The target is a SKP1 component POZ domain-containing protein from fruit flies of the melanogaster group, or possibly one domain of it.

Target sequence: MVRFETRDGRTISVNLALLEKSLVIREMCRVGQVPEDEDFVLPLHGIHSNVLLKILLWAEYHEKHEEPAWVDSKDPLPAEEIELQISDWDKEFLRVEIDSICKIMEGCNYLDIPWLYKLCAQKLVFLSSREPETQFSGYVEKIPRFQDHFIEQIQKE

The binder is a nanobody, which starts as: DVQLVESGGGLVQPGGSLRLSCAYSGSTFGINYMDWYRQAPGKERELVAGIIVFRVLEADSTNYADSVKGRFTISRDSAKNTVYLQMNSLKPEDTAVYYCNANVVTRRGNINYWGQGTQVTVSS

A model of the two together, with the target as the first chain:
């Protein structure tokens, strides 16, 4: 168990097994930056407690699941084909307002959780292609780095 | 969609104790955490204690304002859908209306639900 202090000052005790998908947390554990036998508080001031709890819900569901190959693939799949490979549970998890998806994606960038990050990115690409004019112009403007990140994530045509 | 009902407030002498209860009902599946806030006359509402009731965590995580640490204890009984605030060693400065708050995750983001409040008065 490790105690994290989030941006909003809330302290959350987490079993580190739930954060196995976070490359940041795994690296901190590997280099000994997280004491195992102390009730030590790790600052995570880049993430709000609301977002961390959503990420932990996803992480619990996938605790025993392996990251799919398309997450690390250099050959991007069409959005429709990736959509067919996303579980019903993940689809329901991301059946939320765009603002919430963007916040989860930002949290995954902070914690470096590539799988959930790309699920969020994929959802946003899908939504923008279906109704780009009215539903998403405000969200895209509020998160300018989002467009740049999409381009970097989706390297191919 | 979540209803909150506080109880247990009242008048107590300095050094005394009270136990506040917050019964919650409705769509409780998405509750992330529950907090007690208080507001004294002429002051802003302030966080007193919080408990994370998120089902993924192995144990409830609690948080306290510095002014109440060691004197107040937040707890829950999930079988009764109730959160408690045990207030010991009460001081006149603890006089306030105490509010229960629930943070619930929804499709539109996180929503806070509030109870109506219960008065706590600490005086001789």
């Amino acid at each position: 168990m490790v105690r994290f202090e989030t941006r909003d000052g809330r302290t959350i005790s987490v079993n580190l097994a739930l954060l196995e998908k976070s490359l940041v947390i795994r690296e901190m554990c590997r280099v000994g930056q997280v004491p195992e036998d102390e009730d030590f508080v790790l600052p995570l001031h880049g993430i709000h407690s609301n977002v961390l709890l959503k990420i932990l819900l996803w992480a619990e569901y996938h605790e025993k699941h392996e990251e799919p190959a398309w997450v690390d693939s250099k050959d991007p799949l069409p959005a429709e084909e990736i959509e067919l490979q996303i579980s019903d549970w993940d689809k329901e998890f991301l059946r939320v307002e765009i603002d919430s998806i963007c916040k989860i994606m930002e949290g995954c960038n902070y914690l470096d959780i590539p799988w959930l990050y790309k699920l969020c990115a994929q959802k946003l690409v899908f939504l923008s292609s279906r109704e780009p004019e009215t539903q998403f112009s405000g969200y895209v403007e509020k998160i300018p780095r989002f467009q740049d990140h999409f381009i970097e994530q989706i390297q191919k045509e | 969609d979540v209803q909150l009902v506080e109880s247990g407030g009242g008048l107590v002498q300095p050094g005394g104790s009270l136990r506040l209860s917050c019964a919650y009902s409705g769509s409780t599946f998405g509750i992330n955490y529950m907090d007690w806030y208080r507001q004294a006359p002429g002051k802003e509402r302030e966080l007193v204690a919080g408990i994370i009731v998120f089902r993924v965590l192995e144990a409830d995580s609690t948080n306290y304002a510095d002014s109440v640490k060691g004197r107040f204890t937040i707890s829950r009984d999930s079988a009764k859908n109730t959160v408690y605030l045990q207030m010991n060693s009460l001081k006149p400065e603890d006089t306030a209306v105490y509010y229960c708050n629930a943070n619930v995750v929804t499709r539109r983001g996180n929503i806070n639900y509030w109870g109506q409040g219960t008065q706590v008065t600490v005086s001789s």

Numbering runs sequentially along each chain, not by an antibody scheme. The site on the target spans a strand carrying Arg10 to Ser13, a helix carrying Asn50, Leu53, Lys54, Leu57 and Glu60, and a stretch of helix and loop from Glu92 to Ile104. Every structure and every effect on binding described here is computed rather than measured. Each round edits the working design, the best one so far.

Is binding preserved when the binder's Asn32 goes to Leu and Glu58 to Arg? No, predicted binding is greatly reduced, and the starting design stays. Asn32 in CDR1 rests against target Leu53, while Glu58 in CDR2 hydrogen-bonds to target Asn15. Arginine reverses a charge and cannot accept that bond, but the variant has no reliable placement, so the cause is uncertain.

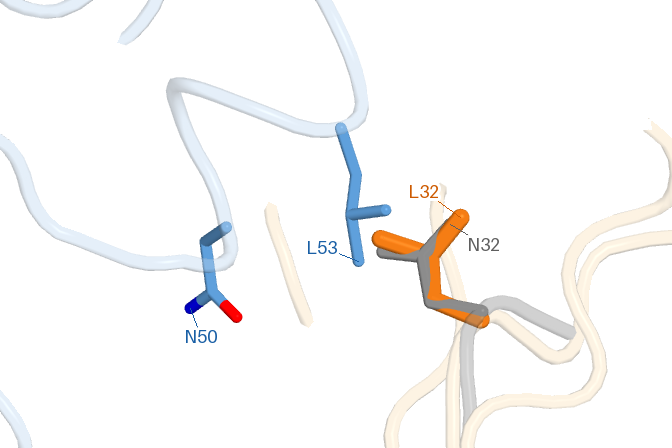
Asn32 to Leu is shown near target Asn50 and Leu53, with the old side chain gray, the new one orange and target residues blue. Throughout, dashed lines are the polar contacts of just the one model drawn; only those that persist from model to model count as bonds in the text.

True or false: editing Arg55 to His and Arg107 to Ile costs the binder some binding? True, the predicted loss is large, and neither edit is kept. Arg55 in CDR2 forms a salt bridge with target Glu60, and Arg107 in CDR3 forms one with target Glu92 while also contacting Arg95 and Glu97. Both replacements give up a long, positive side chain. Either could matter, and the variant cannot be positioned with confidence.

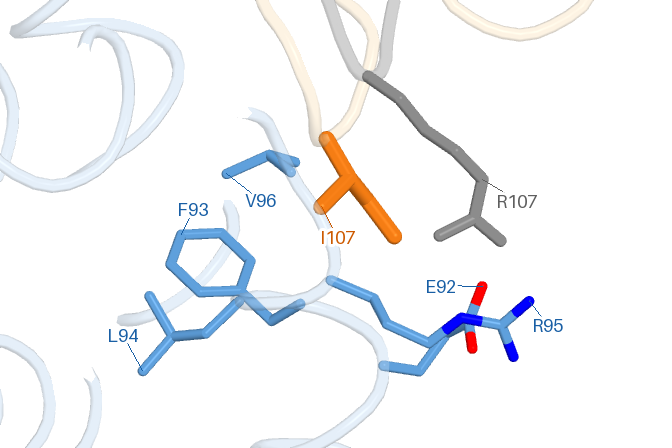
Arg107 to Ile is laid onto the earlier pose, beside target Glu92, Phe93, Leu94, Arg95 and Val96.

What is the net effect of taking binder Asp35 to Glu and Val56 to Ile? A large loss in predicted binding, so both are dropped. Asp35 in CDR1 pairs with target Arg10, and Val56 in CDR2 nestles among target Leu18, Leu56, Leu57 and Glu60. Each edit keeps the chemistry and adds just one carbon. Space may be tight at one position or both, though no dependable structure emerges to show it.

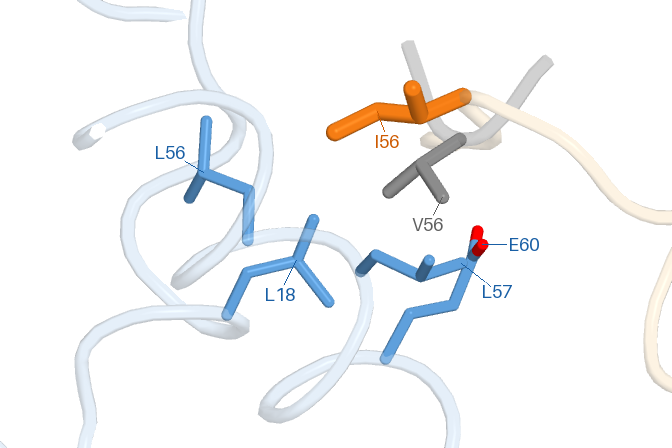
Val56 to Ile appears among target Leu18, Leu56, Leu57 and Glu60.

Does editing binder Tyr33 to Asp and Asn110 to Ser leave binding unchanged? No, computed binding falls steeply, and the working design stands. Tyr33 in CDR1 lies against target Arg10 and hydrogen-bonds to Asn50. Asn110 in CDR3 touches that same Asn50 and hydrogen-bonds to target Lys54. The shorter replacements may not reach these partners, but their placement is unresolved.

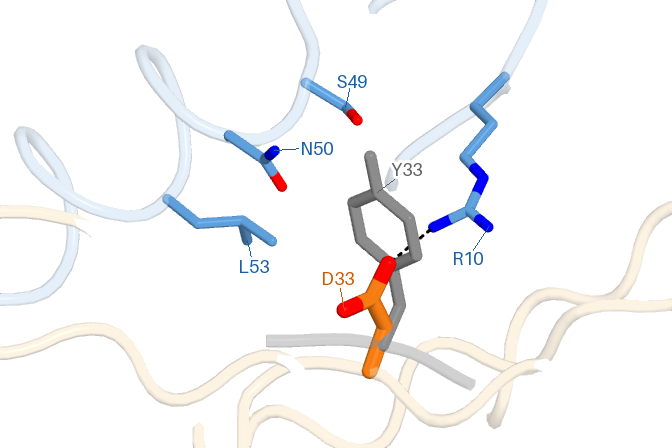
Tyr33 to Asp is drawn with target Arg10, Ser49, Asn50 and Leu53.

How well does the binder recognise the target after Tyr33 to Asn and Arg55 to Leu? Predicted recognition suffers badly, and the pair is discarded. The edits remove the ring lying on target Arg10 and the charge paired with target Glu60, and no trustworthy pose results. Both positions have appeared in earlier losses, but never alone, so neither can take the blame.

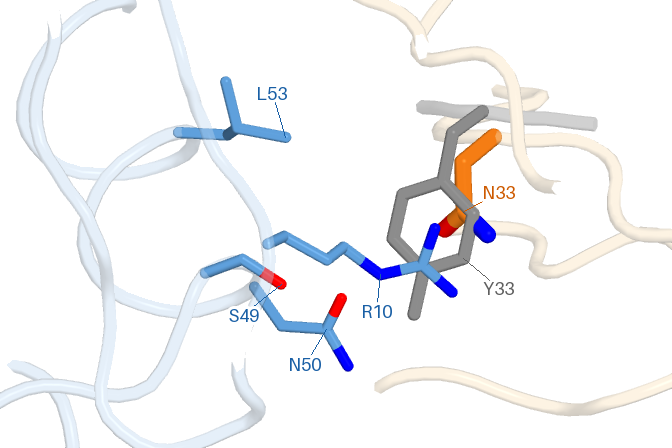
Tyr33 to Asn is drawn with target Arg10, Ser49, Asn50 and Leu53.

Is binding preserved with binder Thr28 to Ile and Asn110 to Trp? It is predicted to be preserved and improved, and this becomes the working design. Position 28 in CDR1 has no lasting target contact before or after. Trp110 gives up the hydrogen bond to target Lys54, but bonds to the backbone of Asn50 and spreads across Asn50, Val51, Lys54, Ser100 and Lys103. Elsewhere, binder Tyr33 loses its bond to target Asn50, and binder Val56 leaves target Leu18. The surface buried by the broad indole ring plausibly outweighs those losses, although the edits are not tested apart.

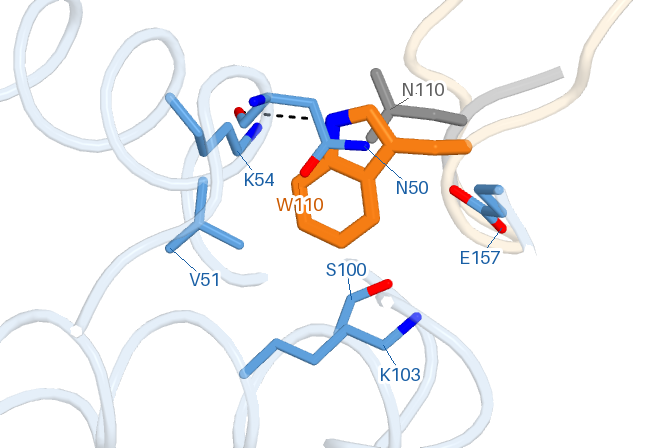
Asn110 to Trp is shown with target Asn50, Val51, Lys54, Ser100, Lys103 and Glu157.

True or false: Arg55 to Leu with Val105 to Ala costs the binder some binding? False, it gains predicted binding, and both edits carry forward. Leu55 gives up the salt bridge to target Glu60, Ala105 in CDR3 gives up a faint touch on target Lys54, and neither finds a stable new partner. The contacts do not explain the gain, but they suggest this design can spare that salt bridge.

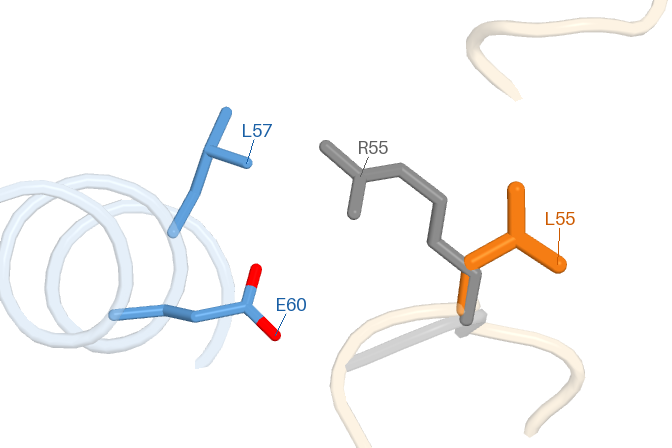
Arg55 to Leu appears beside target Leu57 and Glu60.

What is the net effect of taking binder Trp110 to Asn and Asn112 to Asp? A net loss in modelled binding, so the working design stays. Asn110 touches and hydrogen-bonds to target Asn50 but covers none of the remaining tryptophan footprint. Position 112, also in CDR3, makes no consistent contact in either form, which makes the lost ring the likelier cause.

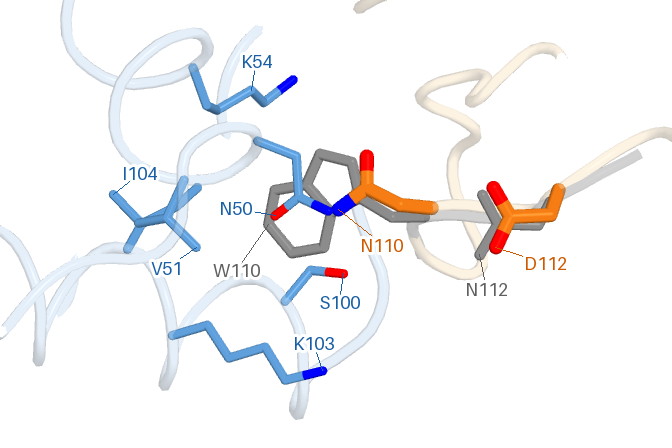
Trp110 to Asn and Asn112 to Asp are shown with target Asn50, Val51, Lys54, Ser100, Lys103 and Ile104.

Does editing binder Leu57 to Tyr and Gly109 to Ile leave binding unchanged? No, predicted binding drops sharply, and both are rejected. In the working design, Leu57 in CDR2 leans on target Ile12, and Gly109 in CDR3 grazes target Ser100. The variant sits differently, with Tyr57 against target Asp99, Cys102 and Tyr139, and Ile109 against target Glu27. The added bulk may not fit the original arrangement.

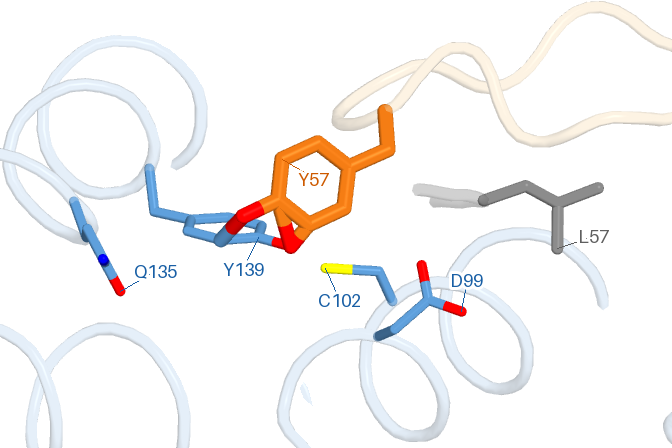
Leu57 to Tyr is shown near target Asp99, Cys102, Gln135 and Tyr139, with the old binder laid onto the new pose.

What happens to recognition when binder Phe54 goes to Trp and Val56 to Tyr? It is predicted to suffer, so neither is kept. Phe54 in CDR2 covers target Leu53 and Leu57, whereas tryptophan shifts to Leu56 and Leu57. Tyr56 keeps target Glu60 but loses valine's contacts with Leu56 and Leu57, and the bond from binder Glu58 to target Asn15 disappears. The larger side chains seem to fit this leucine patch less well.

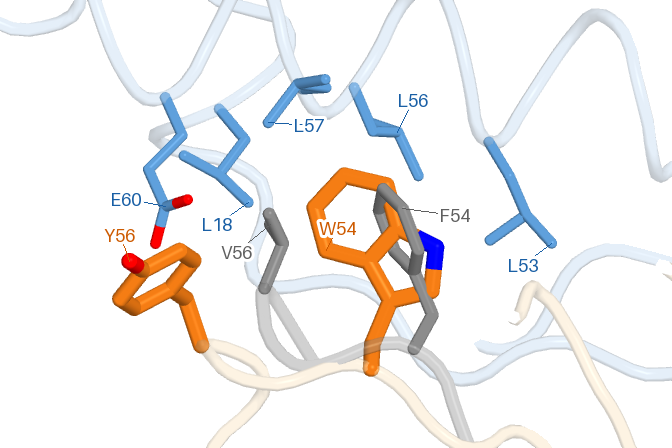
Phe54 to Trp and Val56 to Tyr appear with target Leu18, Leu53, Leu56, Leu57 and Glu60.

Is binding preserved with binder Ile52 to Gln and Phe54 to Ile? No, computed binding is reduced, and the working design holds. Ile52 in CDR2 spans target Arg10, Ile12 and Leu53, while polar glutamine only brushes Leu53. Ile54 keeps phenylalanine's partners. Among other shifts, binder Tyr33 gains target Asn50 and Leu53, and binder Val56 loses target Leu57 and Glu60. Poorer hydrophobic packing between strand and helix is a reasonable explanation.

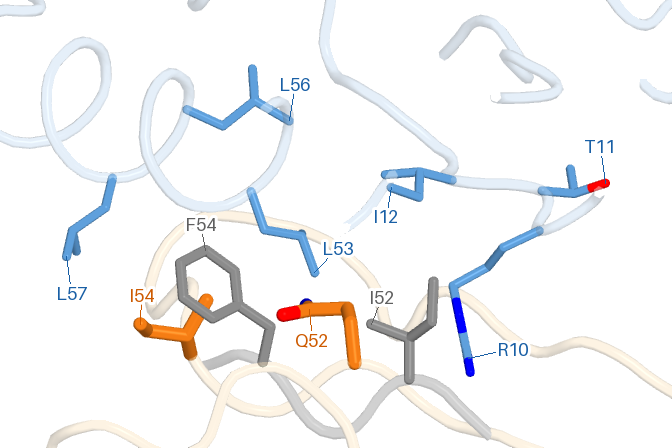
Phe54 to Ile and Ile52 to Gln are drawn with target Arg10, Thr11, Ile12, Leu53, Leu56 and Leu57.

True or false: Arg108 to Tyr with Trp110 to Asn costs the binder some binding? True, much of the predicted binding is lost, and both edits are dropped. Position 108 in CDR3 rests on target Glu97 either way, but Asn110 retains only target Asn50. This again points to the tryptophan, though Tyr108 may add to the damage.

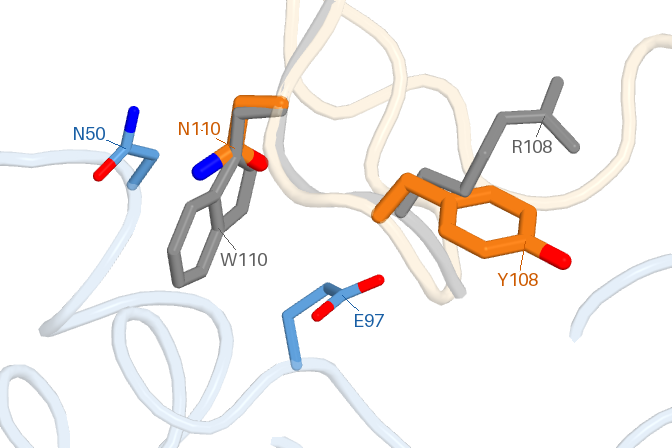
Trp110 to Asn and Arg108 to Tyr are shown near target Asn50 and Glu97, with the old binder laid onto the new pose.

What is the net effect of taking binder Phe29 to Ser and Ala105 to Asp? A net gain in predicted binding, and both join the working design. Position 29 in CDR1 has no persistent target contact in either form. Asp105, unlike alanine, reaches target Lys54, lying against it and forming a salt bridge. That charge pairing probably drives the gain, though Ser29 may contribute.

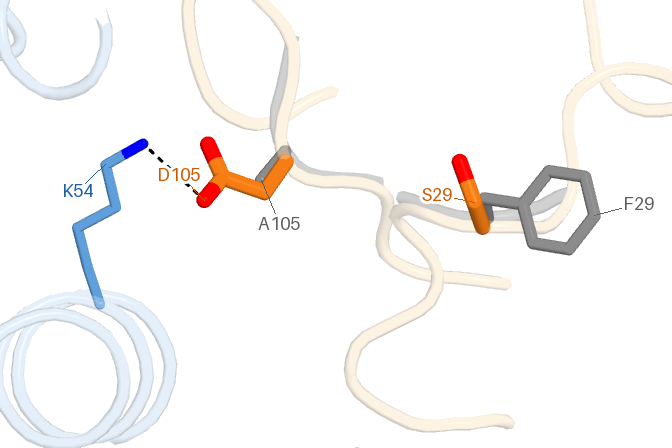
Ala105 to Asp and Phe29 to Ser are shown with target Lys54.

Does editing binder Ile52 to Pro and Phe54 to Tyr leave binding unchanged? No, modelled binding goes down, and the edits are set aside. Proline loses isoleucine's hold on target Arg10, Ile12 and Leu53. Tyr54 trades target Leu53 for Leu56 and hydrogen-bonds to the backbone of target Leu57. The binder's own Tyr33 and Leu57 pick up target Leu53, apparently without making up the difference.

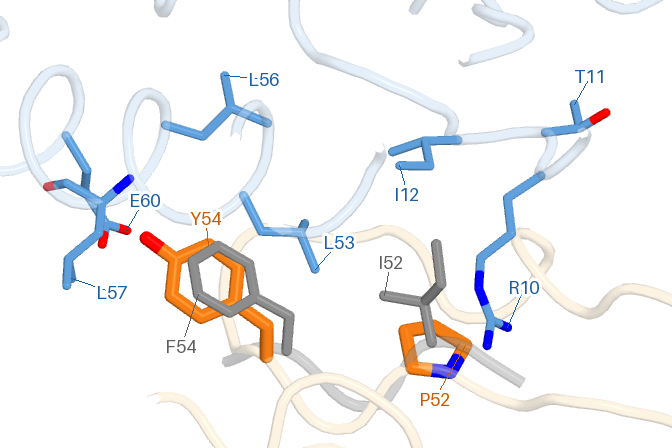
Phe54 to Tyr and Ile52 to Pro appear with target Arg10, Thr11, Ile12, Leu53, Leu56, Leu57 and Glu60.

How does recognition respond to binder Phe54 to Gln and Gly109 to Leu? It is expected to suffer, so the working design remains. Gln54 still meets target Leu53 and Leu57, but an amide is probably a poorer partner for leucines than a nonpolar ring. Position 109 swaps a light touch on target Ser100 for contact with Glu97, and binder Arg107 loses its backbone hydrogen bond to that glutamate. Either change could be responsible.

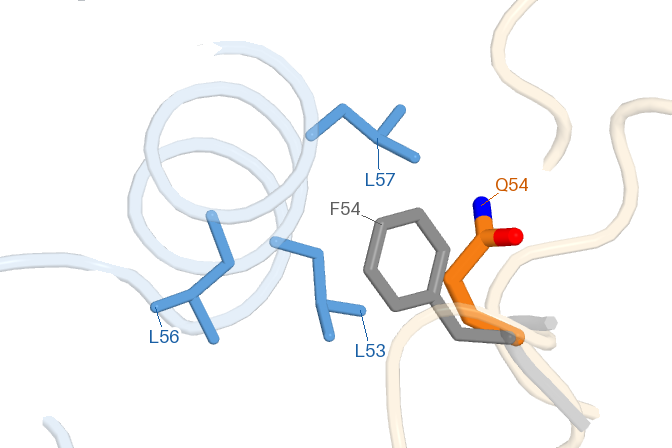
Phe54 to Gln is drawn with target Leu53, Leu56 and Leu57.

Is binding preserved with binder Phe54 to Leu and Arg108 to His? Yes, predicted binding is essentially preserved, but without a clear gain the edits are not adopted. Leu54 keeps the nonpolar contacts with target Leu53 and Leu57. His108 rests on and hydrogen-bonds to target Glu97, which arginine now only skims. Both edits may be neutral, or their effects may cancel.

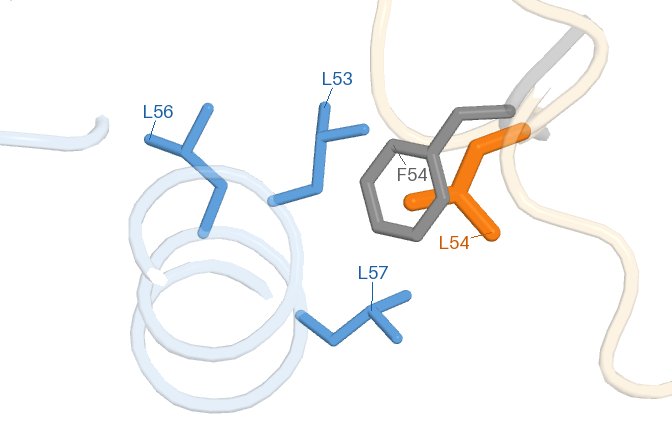
Phe54 to Leu is drawn with target Leu53, Leu56 and Leu57.

The best design overall carries Thr28 to Ile, Phe29 to Ser, Arg55 to Leu, Val105 to Asp and Asn110 to Trp. Its interface is modelled with confidence, and its predicted binding is far better than at the start.

Its sequence is: DVQLVESGGGLVQPGGSLRLSCAYSGSISGINYMDWYRQAPGKERELVAGIIVFLVLEADSTNYADSVKGRFTISRDSAKNTVYLQMNSLKPEDTAVYYCNANVDTRRGWINYWGQGTQVTVSS

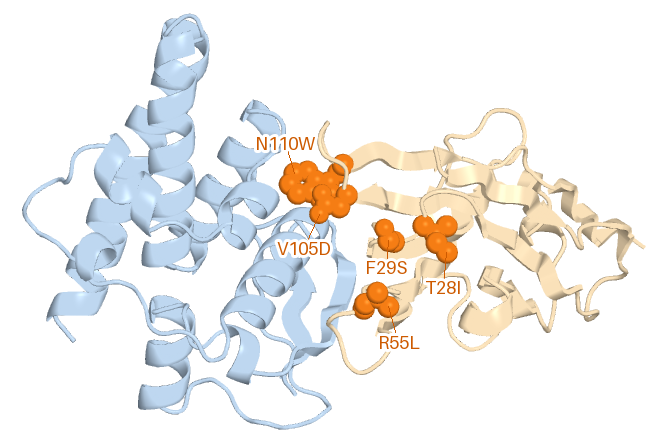
The whole final complex is shown with the target pale blue, the binder pale orange and the side chains that differ from the start as orange spheres.

So what does this target want from a binder? With the caution that every edit comes paired with another, the predictions favor a broad aromatic ring at binder position 110, reaching from target Asn50 to Lys103, and an acid at 105 facing target Lys54. In CDR2 they favor fitted hydrophobic side chains: isoleucine at 52, valine at 56, and phenylalanine or perhaps leucine at 54. They also favor keeping binder Tyr33 and Asp35 against target Arg10, and binder Arg107 against target Glu92. Framework residues Ser61 and Asn63 hydrogen-bond to the target strand's backbone, but their importance is untested.

The salt bridge from binder position 55 appears dispensable. The predictions discourage shrinking Trp110, putting glutamine or proline into the hydrophobic contacts of CDR2, and adding bulk at binder positions 56, 57 or 109.